Interviewer: What is the target?

Designer: A magnesium transporter from Verrucomicrobiales, possibly just one domain of it.

Interviewer: The binder is an antibody Fv, and these are the sequences.

Target: MPSLEAPSDKPYPFVYFITIKNNSNQKVKIFGRKWILTSKDGQKLVVEGEGVVGQFPEILAGEEFNYNSYHVISCDSQVGGAFFGETNNGIPIYTKIPSFELTIPKWA

Starting design: VH: QVQLVQSGAEVKKPGSSVKVSCKASGGSFSSDDYMISWVRQAPGQGLEWMGGITLYIDITNYAQKFQGRVTITADESTSTAYMELSSLRSEDTAVYYCARDAGNFSFYVWGQGTTVTVSS VL: DIQMTQSPSSVSTSVGDRVTITCRASQDIKTALAWYQQKPGKAPKLLIYDASNLFSGVPSRFSGSGSGTDFTLTISTLQPEDFATYYCQQGIKLPLTFGGGTKVDIK

Co-folded model of the target and the binder:
């Protein structure tokens, strides 16, 4: 059984695709995001900042914004996050993302 | 408004090394700066990604073509990234760009480019 | 490595024309595709990210479409300042790779 090894000590960028859907009756502007990556040994890495992929998307009522992003990981991780913004009336919003797994490919 | 300012043009002999710097100004290397990449362009040719450094985790990745010859580093205290290319050959003559993405491998900010000429 | 094939390699056209540039990836890259404009002596400038999202400040005459392996950049009404070389780039897998470029010349 040769498999082994490619041990996952090799850093790997994992690309993911996100849809932010505005189910409200107001235009929404996204100001920022926060991502929490939890490795299998329980260590956490927080990635946060202004905007989404360098932009501040405005999403009309009933519409959506699609984008891709990545995280570089050195071992299998669980990812969670949230987006922050406001409605066109200035009401703050917060939208939590269901967590998901990032698994480093075993074969290069 | 973030800008990337690169060091000046270099003329080098074959077999030597070059180290190009890329300084961020008007902003900082923050957690929302995912990767600072180096992309080169030989005269009259297209764009070629050489590698990059992911600042929030301080991990480098290199294109296999340059593995062993390129070293990419960053100094967060000075907001400066560096690319060193060793064992230079004439086909390494190119403009070298640093470029910055915000988490999607799409380079929204580019340095002005550094011309490296390798000749005897 | 994922190869990116652009066509045409060049096009000669007039102000006001519609210009279409295509890009094909050798593997499924979903929508992880960017388009850049480069003028002689200048660094590339991001136009489109995630296949169809217009980058801030880019004129609305530019649009991108496609997913999977086949992608298109369209300039609906060419302007004199659009004379440049255009590159696609996949952003799904390292090493990041670019298309060979399309030079758009104004007659």
């Amino acid at each position: 059984m040769p498999s082994l090894e490619a041990p996952s000590d090799k850093p790997y960028p994992f690309v993911y695709f996100i849809t932010i859907k505005n189910n409200s009756n107001q235009k929404v502007k996204i100001f920022g995001r926060k991502w929490i990556l939890t490795s299998k040994d329980g260590q956490k890495l927080v990635v946060e900042g202004e905007g989404v992929v360098g932009q501040f998307p405005e999403i009309l009522a009933g519409e959506e914004f699609n984008y891709n992003s990545y995280h570089v990981i050195s071992c299998d991780s669980q990812v969670g996050g949230a987006f922050f913004g406001e409605t066109n009336n200035g009401i703050p919003i917060y939208t939590k993302i269901p967590s998901f797994e990032l698994t480093i490919p075993k074969w290069a | 408004q973030v800008q990337l300012v690169q060091s000046g043009a270099e003329v080098k002999k074959p077999g030597s090394s070059v180290k190009v710097s890329c300084k961020a100004s008007g902003g900082s290397f923050s957690s929302d700066d995912y990767m600072i990449s180096w992309v080169r362009q030989a005269p009259g040719q297209g764009l070629e990604w050489m590698g990059g450094i992911t600042l929030y985790i301080d991990i480098t990745n290199y294109a296999q073509k340059f593995q062993g010859r390129v070293t990419i580093t960053a100094d967060e205290s000075t907001s400066t990234a560096y690319m060193e290319l060793s064992s230079l050959r004439s086909e390494d003559t190119a403009v070298y760009y640093c470029a910055r993405d915000a988490g999607n491998f799409s380079f929204y900010v580019w340095g002005q480019g550094t011309t490296v000429t390798v000749s005897s | 490595d994922i190869q990116m094939t652009q066509s045409p390699s060049s096009v000669s056209t007039s102000v006001g024309d519609r210009v279409t540039i295509t890009c094909r990836a050798s593997q499924d890259i979903k929508t992880a595709l960017a388009w850049y404009q480069q003028k002689p002596g200048k660094a590339p400038k991001l136009l489109i990210y995630d296949a169809s999202n217009l980058f801030s400040g880019v004129p609305s005459r530019f649009s991108g479409s496609g997913s999977g392996t086949d992608f298109t950049l369209t300039i609906s009404t060419l302007q004199p300042e659009d004379f440049a070389t255009y590159y696609c780039q996949q952003g799904i897998k390292l090493p990041l790779t670019f298309g060979g470029g399309t030079k758009v010349d104004i007659k």

Where is the site?

Designer: Mostly on strands, including V15 to F17, L45 to E50 and F65 to V72, with some loops. H: and L: mark the binder's heavy and light chains, each numbered sequentially, and target residues have no prefix. All structures and binding outcomes here come from computer models, not measurements.

Interviewer: The first step is H:Y56K + H:F105P. H:Y56 lies against L45 and V47 and hydrogen-bonds to the V72 backbone, while H:F105, in CDR-H3, covers P13, V15 and Y70. Is the variant predicted to improve on the start?

Designer: No, it is a large step backward, with no reliable pose. Two aromatic rings go at once, so either loss could be responsible.

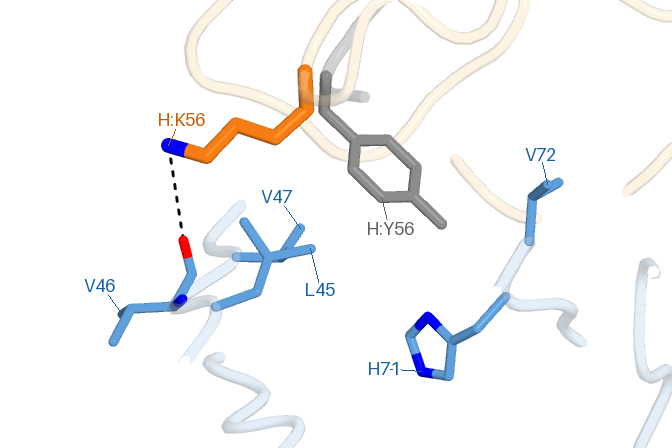
H:Y56K beside L45, V47 and V72, with the old side chain gray, the new one orange and target residues blue. In every panel, a dashed line is a polar contact in that particular model; a bond that most other predictions lack is treated as absent in the text.

Interviewer: Next is H:N104D + H:F105G. H:N104 touches V53 and N68, and H:F105 has its three partners. Would predicted binding be worse or better?

Designer: Far worse, and the binder cannot be placed confidently. Glycine probably leaves a hydrophobic patch bare, though the added charge may also hurt.

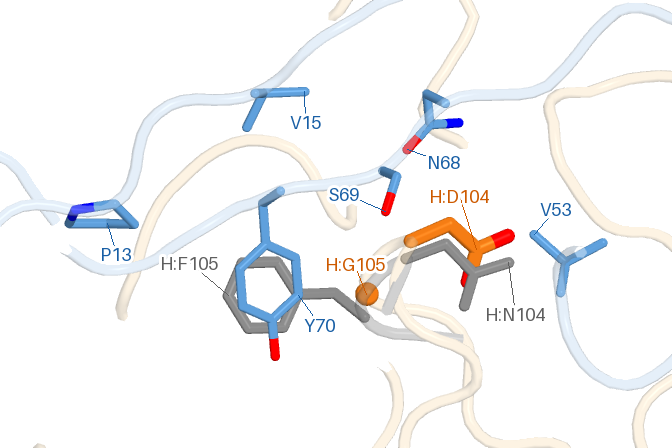
H:N104D + H:F105G near P13, V15, V53, N68 and Y70.

Interviewer: H:Y34, in CDR-H1, rests on R33 and Y70, and L:N53 hydrogen-bonds to the N66 backbone. Could H:Y34L + L:N53S boost predicted binding?

Designer: No, it likely reduces it sharply, and the pose is uncertain. Leucine lacks the flat ring and serine may not reach N66, but I cannot separate their effects.

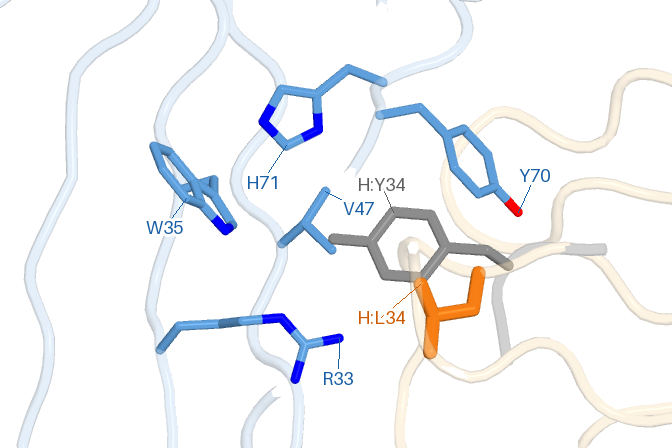
H:Y34L near R33 and Y70.

Interviewer: In H:D32I + L:I92Q, the aspartate only grazes R33, G49 and E50, while the CDR-L3 isoleucine contacts V15 and F17. Is that a predicted improvement on the running best?

Designer: No, it is a major setback, without a dependable pose. Polar glutamine may suit that greasy surface poorly, although H:I32 could share the blame.

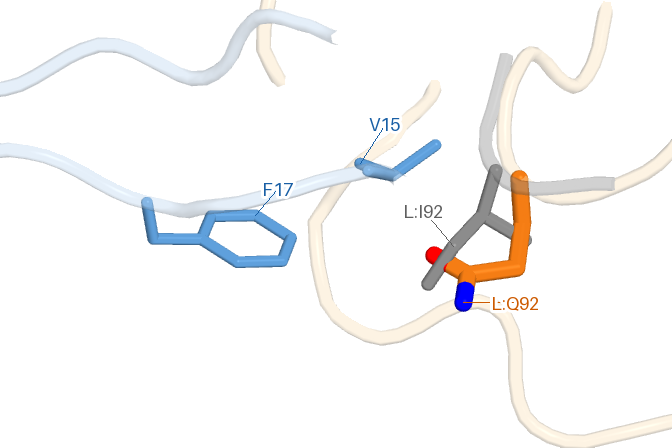
L:I92Q beside V15 and F17.

Interviewer: Take H:F105Y + L:D50G. The phenylalanine covers P13, V15 and Y70, and L:D50 touches Y67 and N68, hydrogen-bonding to the latter. Worse or better in the model?

Designer: Neither. H:Y105 keeps V15 and Y70 but loses P13, L:G50 merely brushes N68, and H:N104 loses N68. Keeping a ring may be what preserves the interface. The starting design remains the running best.

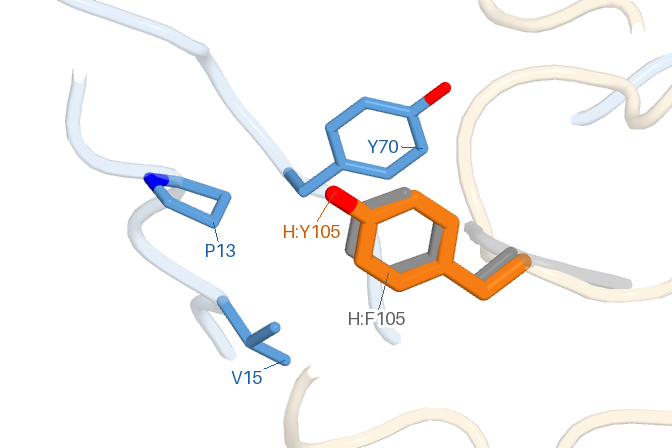
H:F105Y with P13, V15 and Y70.

Interviewer: H:D101, in CDR-H3, sits against Y70 and hydrogen-bonds to it. Could H:D101W strengthen modeled binding?

Designer: No, it likely weakens it greatly, and no convincing pose emerges. Tryptophan presumably breaks that bond and crowds a space suited to a small polar group.

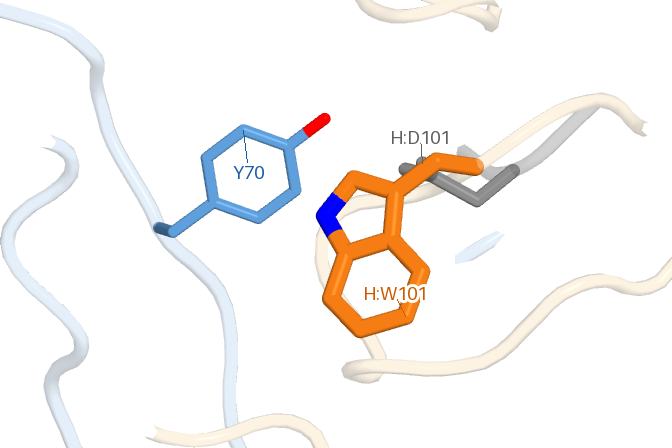
H:D101W near Y70, with the variant laid onto the earlier design's pose.

Interviewer: With H:I57L + L:A32I, the CDR-H2 isoleucine starts against V72 and the CDR-L1 alanine against F17. Is the pair predicted to beat the running best?

Designer: No, it falls far behind, with no trustworthy placement. Both stay hydrophobic, so I suspect shape, through shifted branching or extra bulk against F17.

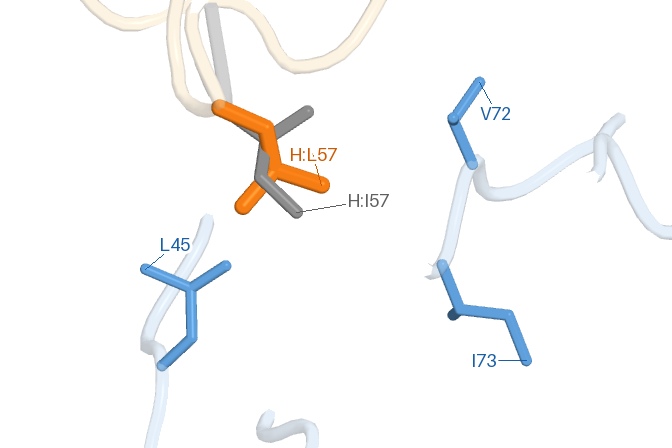
H:I57L near L45, V72 and I73.

Interviewer: Now L:A32L + L:Y49S. Besides that alanine on F17, this changes a framework tyrosine spanning V53, Q55 and F65. Would predicted binding worsen or improve?

Designer: It worsens, and the pose is unresolved. Leucine may crowd F17, and serine is probably too small to replace the tyrosine's broad contact.

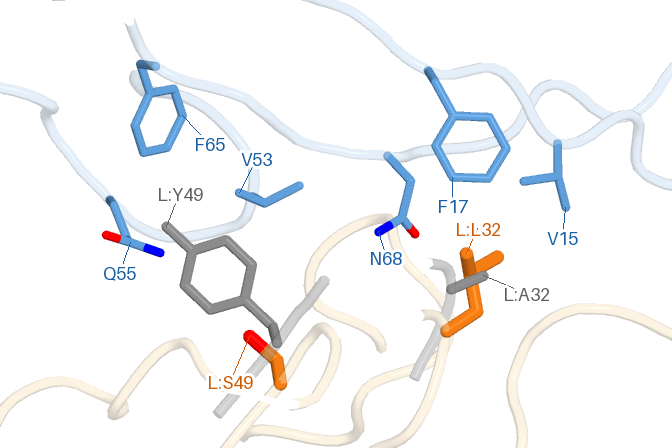
L:A32L + L:Y49S near F17, V53, Q55 and F65.

Interviewer: H:S31 hardly reaches E48, and H:F105 lies on P13, V15 and Y70. Could H:S31L + H:F105V raise predicted affinity?

Designer: No, it likely lowers it a great deal, leaving no credible pose. Valine may be too short for the patch, though leucine near acidic E48 could also cost something.

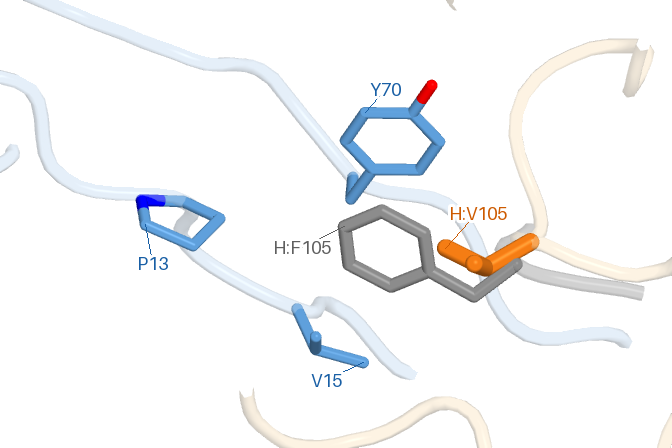
H:F105V near P13, V15 and Y70.

Interviewer: Consider H:G103S + L:F55W. The CDR-H3 glycine's backbone hydrogen-bonds to S69 and the Y70 backbone, and L:F55, in CDR-L2, touches Q55. Does the model rate this above the running best?

Designer: Yes, it is an improvement, and both substitutions carry forward. Serine keeps those bonds and adds side-chain bonds to the same partners, while tryptophan covers G54 as well as Q55. Either could explain the gain. Elsewhere, H:N61 gains a bond to the P11 backbone and H:Y56 loses its bond to V72.

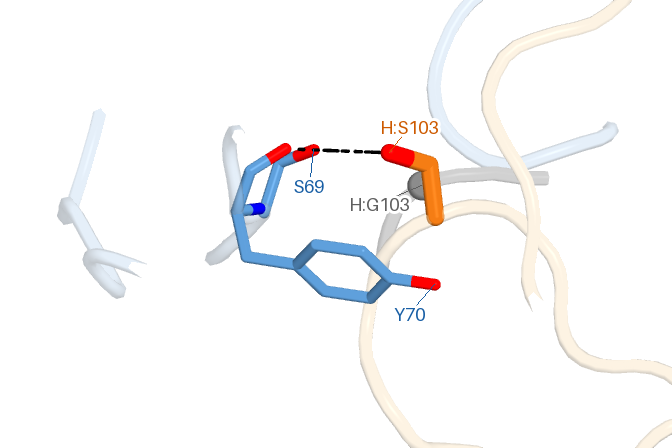
H:G103S beside S69 and Y70.

Interviewer: H:Y56, in CDR-H2, now just rests on L45 and V47. Would H:Y56R make predicted binding worse or better?

Designer: Better, so it joins the running best. Arginine keeps L45, gives up V47 and restores the V72 backbone bond. H:D33 also bonds to that backbone and meets Y70 and H71, while H:I59 loses V72 and H:N61 loses P11. A long hydrogen-bond donor seems to suit this strand.

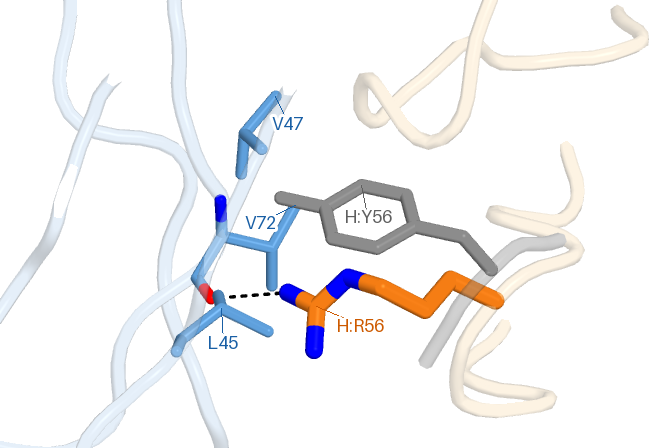
H:Y56R with L45, V47 and V72.

Interviewer: H:R56Y + H:F105L replaces that arginine, on L45 and V72, and the ring on P13, V15 and Y70. Could it boost computed binding?

Designer: No, it likely reduces it. Tyrosine touches L45 and V47 and bonds to the V46 backbone, leucine reaches only Y70, and H:D33 loses Y70 and H71. Undoing the previous gain may account for this, so leucine's share is unclear.

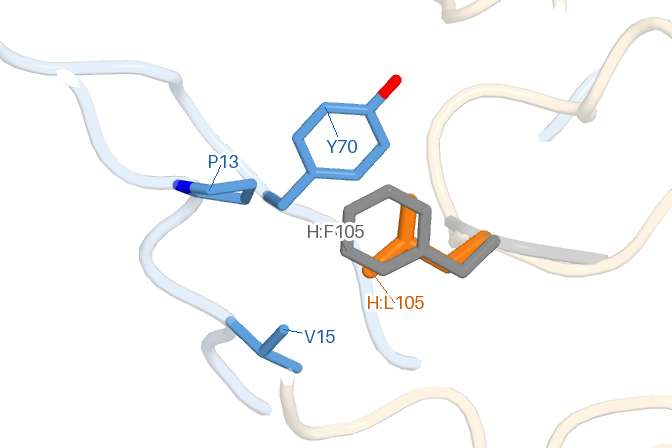
H:F105L beside P13, V15 and Y70.

Interviewer: H:S103 bonds to S69 and Y70 through both backbone and side chain. Is H:S103G alone predicted to improve on the running best?

Designer: No, it is a step backward. Its backbone bonds survive, but the hydroxyl's are gone, and H:D33 loses Y70, H71 and V72. This isolates a benefit of serine, which probably steadies the loop against the strand.

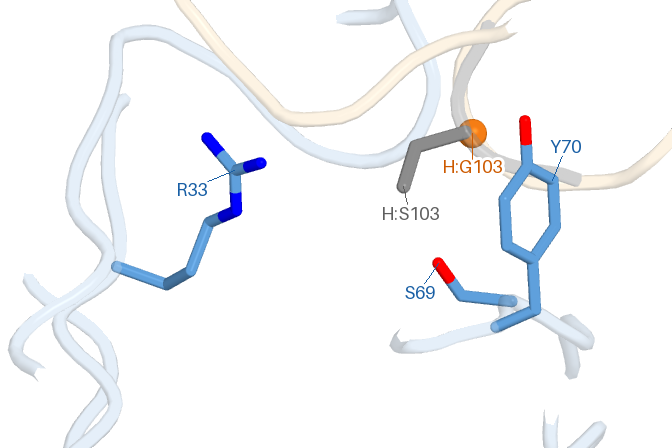
H:S103G near R33, S69 and Y70.

Interviewer: H:D32 now forms a salt bridge with R33 and touches V47, and H:I59 touches P11. Would H:D32F + H:I59L be worse or better in the predictions?

Designer: Better, and both enter the running best. Phenylalanine lies against R33, W35, V47, E48 and G49, and leucine reaches K10 as well as P11. H:D33 and H:R56 gain hydrogen bonds to H71. The ring's broad packing plausibly outweighs the salt bridge, though neither substitution appears alone.

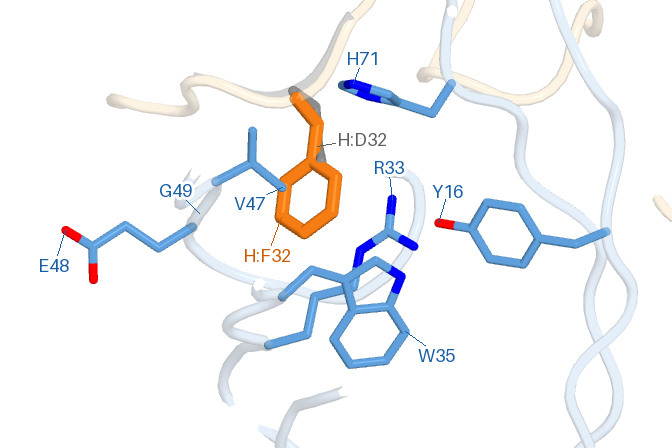
H:D32F among R33, W35, V47, E48 and G49.

Interviewer: H:F105 still covers P13, V15 and Y70. Could H:F105G by itself enhance predicted binding?

Designer: No, it likely cuts it severely, and the model finds no secure pose. With nothing else changed, this suggests the side chain is a hydrophobic anchor.

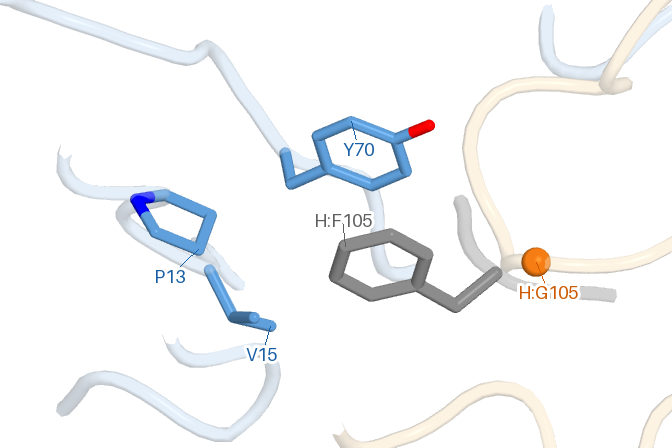
H:F105G near P13, V15 and Y70.

Interviewer: H:F29, in CDR-H1, leans on E48 and makes a backbone-to-backbone bond with E50. Is H:F29Y a predicted improvement?

Designer: No, it is roughly equal and is not kept. Tyrosine retains E48, but the E50 bond disappears and L:I92 loses V15. The added hydroxyl seems to find no partner.

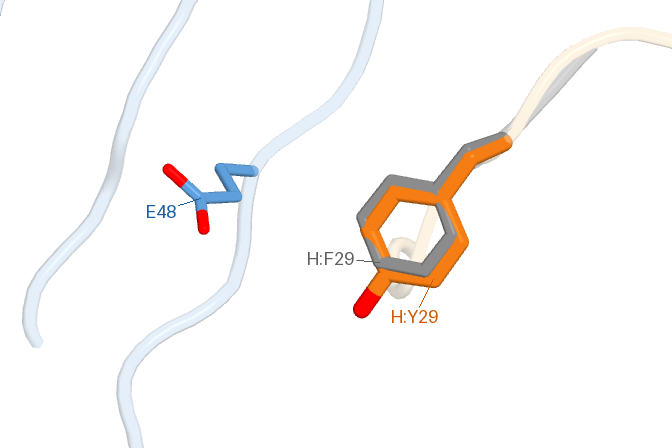
H:F29Y beside E48.

Interviewer: In L:A32F + L:D50L, the alanine touches F17, and the aspartate lies against Y67, bonding to its backbone and to N68. Worse or better for modeled binding?

Designer: Far worse, with no settled pose. Glycine at L:50 was tolerated in its pair, so I suspect added bulk at either position more than lost bonds.

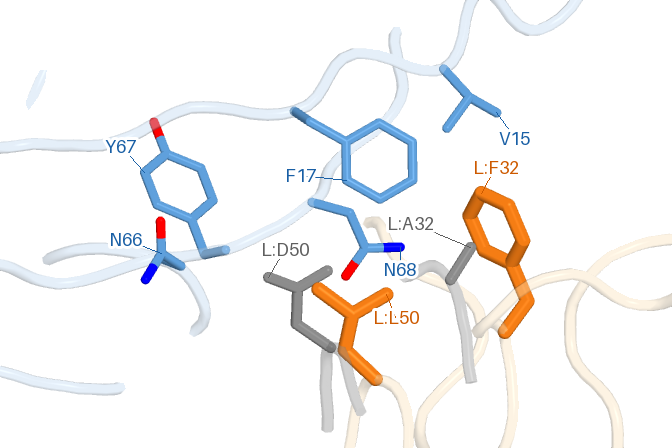
L:A32F + L:D50L near F17, Y67 and N68.

Interviewer: Which design comes out best overall?

Designer: The one carrying H:D32F + H:Y56R + H:I59L + H:G103S + L:F55W. It is predicted to bind far better than the start, with a confidently modeled interface.

Final design: VH: QVQLVQSGAEVKKPGSSVKVSCKASGGSFSSFDYMISWVRQAPGQGLEWMGGITLRIDLTNYAQKFQGRVTITADESTSTAYMELSSLRSEDTAVYYCARDASNFSFYVWGQGTTVTVSS VL: DIQMTQSPSSVSTSVGDRVTITCRASQDIKTALAWYQQKPGKAPKLLIYDASNLWSGVPSRFSGSGSGTDFTLTISTLQPEDFATYYCQQGIKLPLTFGGGTKVDIK

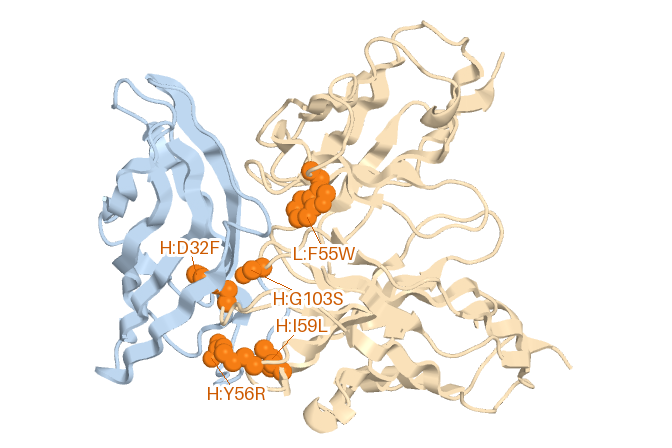
The final complex, with the target pale blue, the binder pale orange and side chains that differ from the start as orange spheres.

Interviewer: What does this target want from a binder?

Designer: The predictions favor hydrogen bonds along S69 to V72, flanked by hydrophobic packing. That means serine at H:103, aspartate at H:101 and arginine at H:56, with a ring at H:105 over V15 and Y70. Phenylalanine at H:32 near W35, leucine at H:59 near P11 and tryptophan at L:55 near Q55 also look favorable, though each was introduced only in a pair.

They argue against glycine at H:103 or H:105 and tryptophan at H:101. On weaker evidence from paired substitutions, they favor keeping L:32 small, preserving the H:Y34 and L:Y49 rings, and leaving L:92 hydrophobic against V15 and F17.